Researcher: How does a small binder cover a largely hydrophobic site, spread over helices and an exposed strand edge, on the HK97 gp10 family phage protein from Aeromonas?

The target sequence is MPGGLSRKRRARAINVTGLSESVDAFKALPATIRKQLVAAVNDVATATRSDMVNRIAADGFNTASVRARIRLDKANASNDVATISLDLKKIPFSRVKFASQRTDGTGTRASVWVLRGGKRVQVYGFINPYGKKRRPMIRYAKAGKPRLVMAGGVGLRGWWNDIITEQFLDELQANLASTFTRRVT

The starting minibinder is MKKFEEMSLKEQLELFFEKNKGLKEAVKKAPKPVTIKSDKGELKIAFSIEGFLLNAMKEWFKKQE

Folding the sequences together gives this model.
Amino acid sequence: MPGGLSRKRRARAINVTGLSESVDAFKALPATIRKQLVAAVNDVATATRSDMVNRIAADGFNTASVRARIRLDKANASNDVATISLDLKKIPFSRVKFASQRTDGTGTRASVWVLRGGKRVQVYGFINPYGKKRRPMIRYAKAGKPRLVMAGGVGLRGWWNDIITEQFLDELQANLASTFTRRVT
Amino acid sequence: MKKFEEMSLKEQLELFFEKNKGLKEAVKKAPKPVTIKSDKGELKIAFSIEGFLLNAMKEWFKKQE
């Protein structure tokens, strides 16, 4: 952790300030300036979350289900940090408009496909690299009874990784700079 | 002359940045948001005003003493 900045302490500001120094200096600002700093951070974070939800929903995901997986924690008077977090809980395929299942003619291979970035991709494969009969089977035990079912949903990690590129972060940095400049000049 | 507390928000900001020119330049180069990955697979982006901005403010407040 100290060799690298923590998640809040790893904001690449540690070489010039520590987290406690940042909080102390932030609290010492005139209230009017501090409010503008908080507002600027929250403006960008809010717009960013909306953009991410919209990009993911464009692949056919139920929008409310996506919103439930992308949480915004706003900055406040005590802390100039807002966070956007990804909940990895899978979204059921019933809430994914373009999800489809394919099986081969023998029924020994099955796969599930969805849109990702507008392209059809396989999210569950019927090929188990470690088994002789490769199937996209998930063992699910409920009330002690084993069930073999197709995987029931898909997590958004892949979509998050596709969106959160260096270019995306650079654009976000520019948005922060322009928003903050507008609010304080 | 107006007192600082009697100034409008815009006037207060203009005075503050006039006395803290390094801070005004730092505002133009906001820190890059930081990605965070936990061992449990949690994924986060953190949006903050970085230490360069806060350091300039600390220097400004020292001068007010």

Modeller: It pairs a strand with that edge and rests nonpolar side chains against the helices. All structures and binding effects here come from prediction, not laboratory measurement.

Researcher: What do the binder substitutions Leu43Met and Ser48Gly, in its second strand, do?

Modeller: Computed binding hardly changes, so neither is kept. Like leucine, Met43 lies against target Leu86 and Trp160 and pairs with Leu86's backbone. Gly48 only grazes target Val81, where serine packed, and the pose shifts.

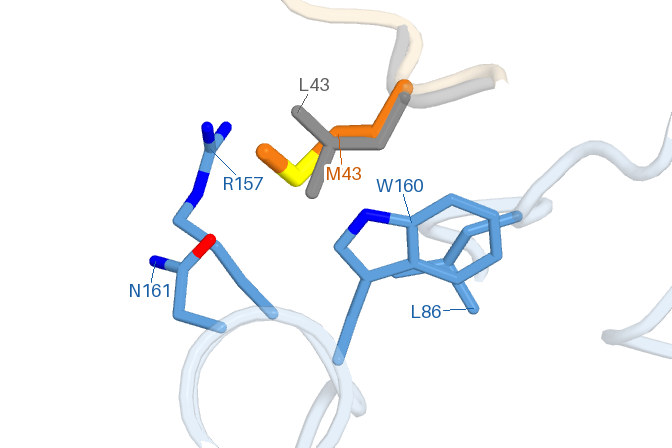
Leu43Met near target Leu86 and Trp160, with the old side chain gray, the new orange and target residues blue. Each close-up shows one of several predicted models, with close polar atoms joined by dashes; only those that persist from model to model count as bonds in the text.

Researcher: And Phe4Trp in the opening loop, with Leu43Lys and third-helix Leu53Phe?

Modeller: This design is predicted to bind better and becomes the running best. The pose shifts, Trp4 reaches target Pro30, and Phe53 covers target Phe26, Leu29 and Leu37, where leucine only brushed Leu37. Lys43 retains leucine's contacts but nears the like charge of target Arg157. The larger aromatics may explain the gain, though no substitution is isolated.

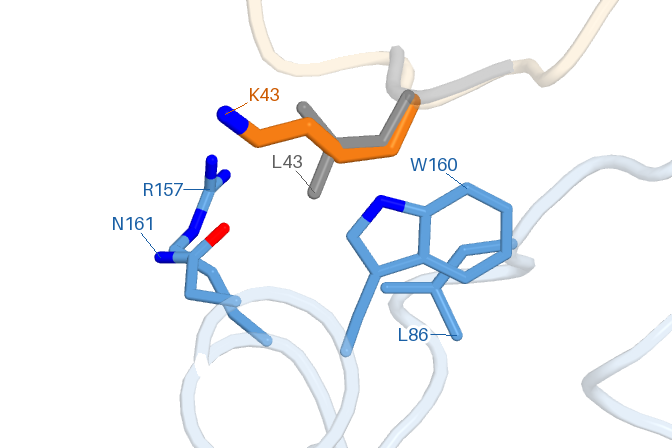
Leu43Lys near target Leu86, Arg157 and Trp160.

Researcher: What about Leu23Glu in a loop and Glu50Ala in the third helix?

Modeller: Computed binding drops sharply, with no reliable pose. Leu23 lay against target Glu21 and Ala25, and Glu50 against target Phe26. Placing an acid beside Glu21 or uncovering Phe26 could be responsible.

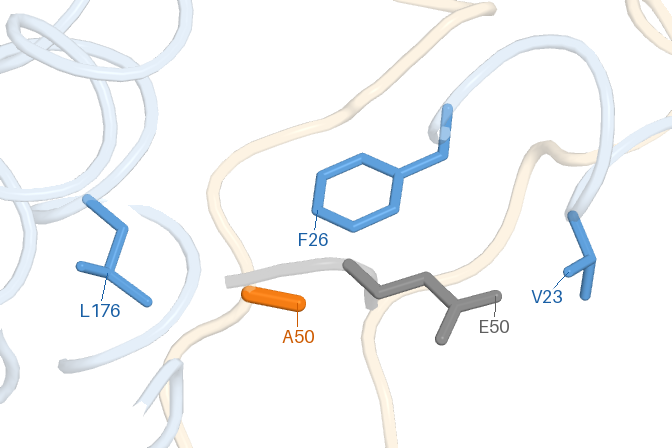
Glu50Ala, overlaid on the earlier pose, near target Val23 and Phe26.

Researcher: How does Asn20Leu, in the first helix, fare with Leu23Ile?

Modeller: It is far inferior by the score, and its placement is uncertain. Asn20 had no consistent target contact. Both designs that replace Leu23 fare poorly, suggesting its shape matters, but each carries another substitution.

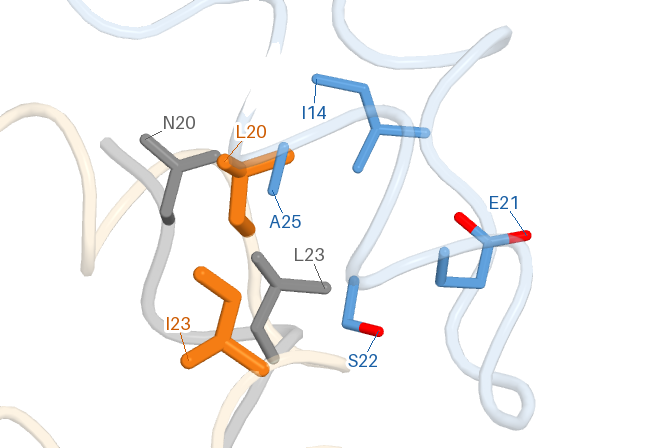
Leu23Ile and Asn20Leu near target Glu21, Ser22 and Ala25.

Researcher: What happens with Trp4Tyr and Ile49Ala, at the start of the third helix?

Modeller: The predicted effect is neutral, so the running best stands. Tyr4 still meets target Pro30. Ala49 gives up target Leu37, Val38, Val41 and Ala75 but retains Phe26 and the backbone hydrogen bond to Asp80, so isoleucine's bulk seems dispensable.

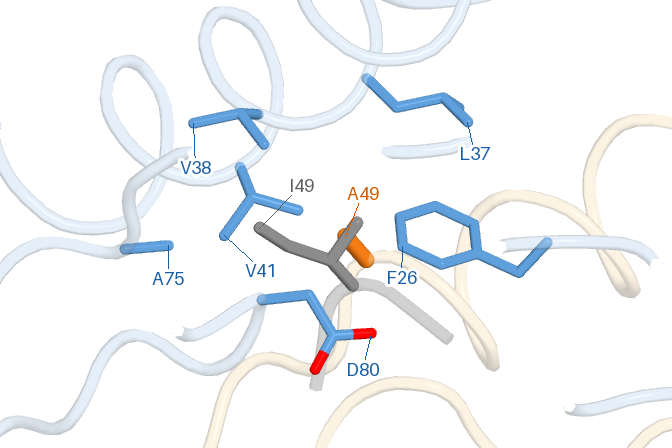
Ile49Ala near target Phe26, Leu37, Val41 and Asp80.

Researcher: And second-strand Ala46Phe with Ile49Thr?

Modeller: Computed binding goes up, and both substitutions carry forward. Phe46 lies across target Val81 and Thr83, which alanine scarcely reached. Threonine, branched like isoleucine, preserves most of the packing, and its hydroxyl adds a hydrogen bond to target Asp80's backbone. Either could contribute.

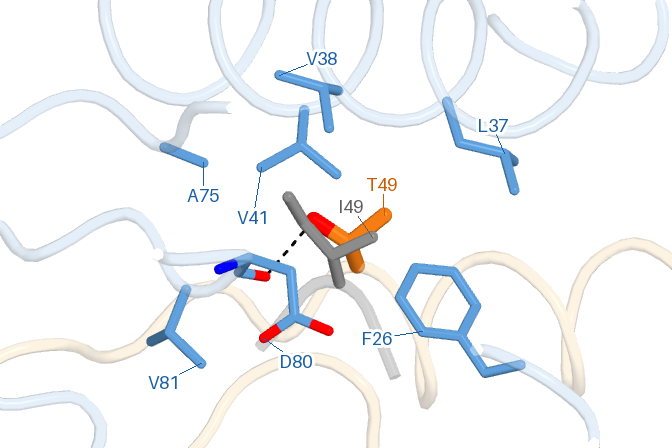
Ile49Thr near target Phe26, Leu37 and Asp80.

Researcher: What of Phe46Tyr and neighbouring Phe47Ser?

Modeller: The design is predicted to bind much worse, with no dependable pose. Phe47 sat among target Ala45, Thr48, Ala82, Ile84 and Leu172. Small, polar serine probably leaves that hollow empty, although the hydroxyl added at 46 could also matter.

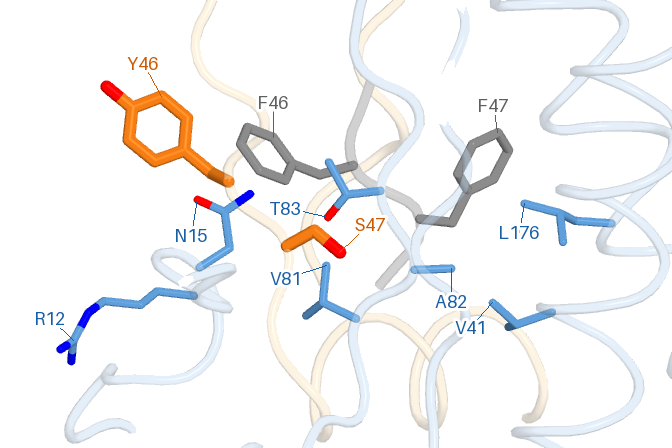
Phe47Ser and Phe46Tyr, overlaid on the earlier pose, near target Val81, Ala82 and Thr83.

Researcher: How about Trp4Phe with Glu50Gln?

Modeller: The score rates it level with the running best, which stays. Phe4 now maintains the contact with target Pro30. Gln50 loses glutamate's hydrogen bonds to target Ser22 and Val23 but stays on Phe26, so the charge appears optional.

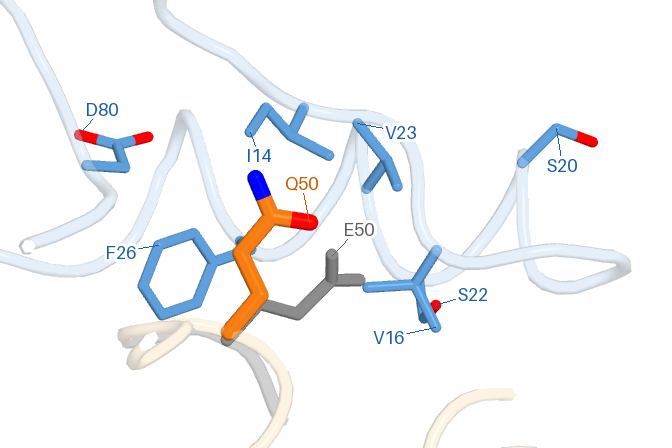
Glu50Gln near target Ser22, Val23 and Phe26.

Researcher: And Trp4Leu with Thr49Arg?

Modeller: The predicted effect is strongly negative. Leu4 scarcely reaches target Pro30. Arg49 gains a salt bridge with target Asp80 but loses the hydrogen bonds to its backbone, along with packing on target Val38 and Val41. Isoleucine, alanine and threonine all preserve the backbone pairing, so arginine may be too long, though the lost ring at 4 may share the blame.

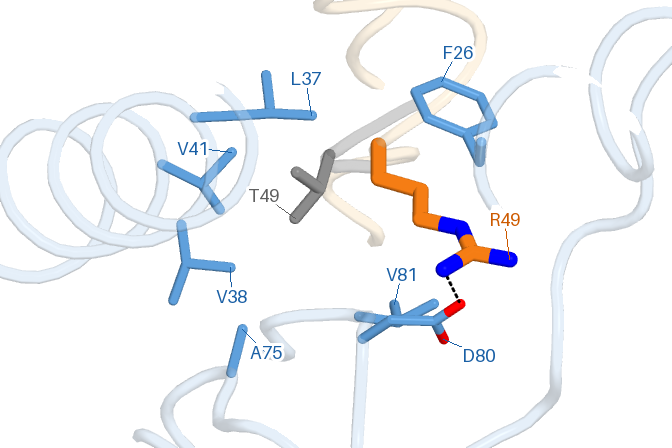
Thr49Arg near target Val38, Val41 and Asp80.

Researcher: What do first-helix Leu9Glu and second-strand Ile45Glu give?

Modeller: Computed binding goes down steeply, and no trustworthy pose emerges. Leu9 touched target Ile33 and Gln36, while Ile45 nestled against target Ile84, Trp160 and Ile164. Burying carboxylates in such largely nonpolar surroundings would likely cost them their water with little return.

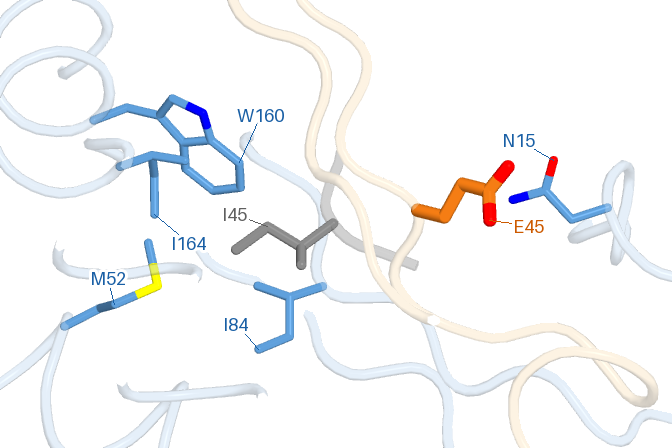
Ile45Glu, overlaid on the earlier pose, near target Ile84, Trp160 and Ile164.

Researcher: What about Leu9Phe with third-helix Phe52Arg?

Modeller: This is predicted to bind far worse, and the model cannot place it confidently. Phe52 occupied a hydrophobic patch of target Leu37, Ala40, Val41, Leu176 and Phe180, which offers arginine no counter-charge. Phe9 might also crowd leucine's spot.

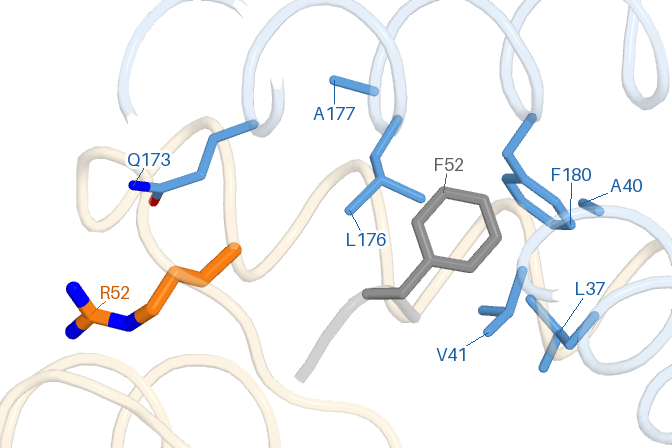
Phe52Arg, overlaid on the earlier pose, near target Leu37, Leu176 and Phe180.

Researcher: And Lys43Met with Phe53Trp?

Modeller: Computed binding holds steady, and neither is adopted. Met43 removes the like charge near target Arg157 but loses a hydrogen bond to target Asn161. Trp53 keeps target Leu29 and Leu37 and adds Phe26, while binder Phe52 slips off target Ala40 and Val41. These trades may cancel.

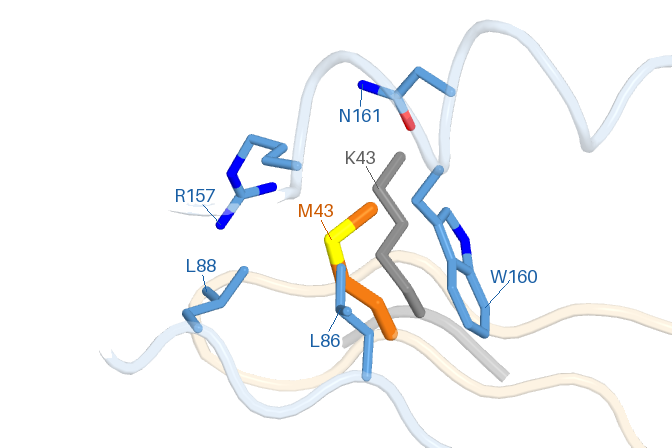
Lys43Met near target Arg157, Trp160 and Asn161.

Researcher: How do first-helix Leu13Ala and Phe16Val fare alongside Ile45Phe?

Modeller: They are much inferior by the score, without a credible pose. Leu13 contacted target Ile33, Phe180 and Val184, and Phe16 covered target Ala28, Leu29 and Pro30. Shrinking both plausibly loosens the helix's grip, while Phe45 may overfill the space beside target Trp160.

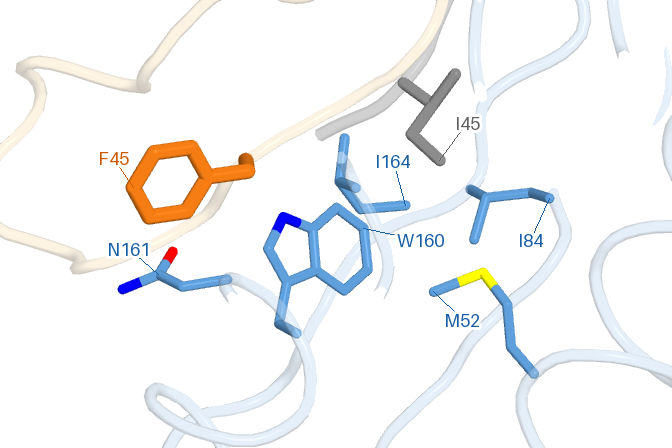
Ile45Phe, overlaid on the earlier pose, near target Ile84, Trp160 and Ile164.

Researcher: What happens with first-strand Val34Ile and Thr49Ala?

Modeller: Predicted binding is about the same, so the running best remains. Ile34 adds target Leu176 to valine's contacts with Leu172 and Gln173. Ala49 loses the hydroxyl's hydrogen bond and target Val38 and Val41, yet still pairs with Asp80's backbone. Threonine's extra bond seems nonessential, unless Ile34 compensates.

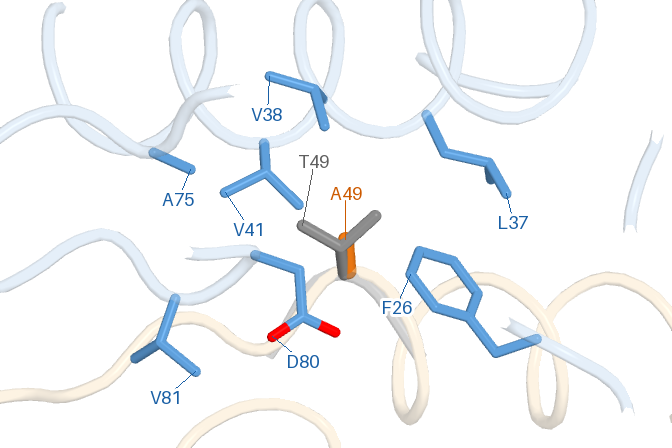
Thr49Ala near target Val38, Val41 and Asp80.

Researcher: And Ser38Glu with Asp39Glu, in the first strand?

Modeller: Computed binding goes up markedly, making this the running best. Neither original residue had a consistent target contact. Glu38 now forms a salt bridge with target Arg157, while Glu39 remains free. Nearby, binder Ile36 meets target Trp160, binder Gly41 pairs with target Leu88's backbone, and binder Glu42 bridges to target Arg71, though binder Lys43 loses its bond to target Asn161. The longer acid at 38 may anchor this hairpin, but the substitutions are not separated.

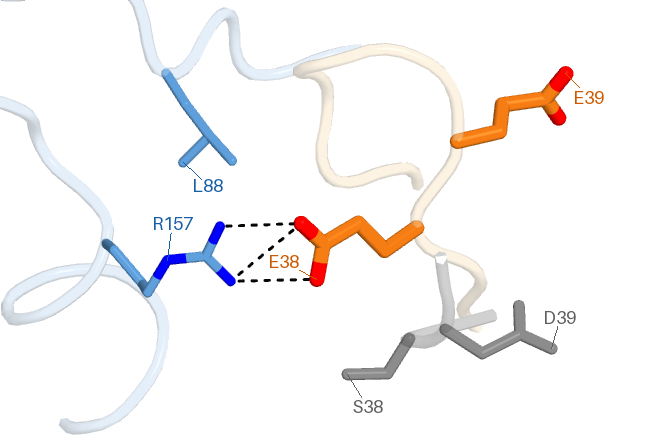
Ser38Glu and Asp39Glu near target Leu88 and Arg157.

Researcher: Which design is best overall?

Modeller: That one, with a confident modelled interface and far better predicted binding than the start. It carries Phe4Trp, Ser38Glu, Asp39Glu, Leu43Lys, Ala46Phe, Ile49Thr and Leu53Phe.

Its sequence is MKKWEEMSLKEQLELFFEKNKGLKEAVKKAPKPVTIKEEKGEKKIFFSTEGFFLNAMKEWFKKQE

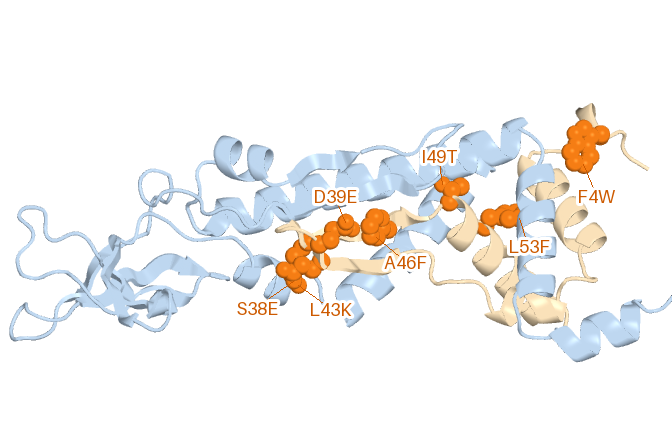
The final complex, with the target pale blue, the binder pale orange and side chains that differ from the start as orange spheres.

Researcher: What does this target want from a binder?

Modeller: The predictions favor backbone pairing along target Asp80 to Leu88, supported by binder Ile45, Phe47 and Phe52 in hydrophobic hollows and Leu9, Leu13, Phe16 and Leu23 against the helices. They favor aromatics at binder positions 4, 46 and 53, and acids within reach of target Arg157 and Arg71. Binder position 43 accepts leucine, methionine or lysine, 49 takes threonine, isoleucine or alanine, and 50 takes glutamate or glutamine. Since the substitutions come in groups, individual roles remain inferences, but the predictions argue against burying charges, shrinking the hydrophobic anchors, enlarging Ile45, or trading backbone pairing at 49 for a salt bridge.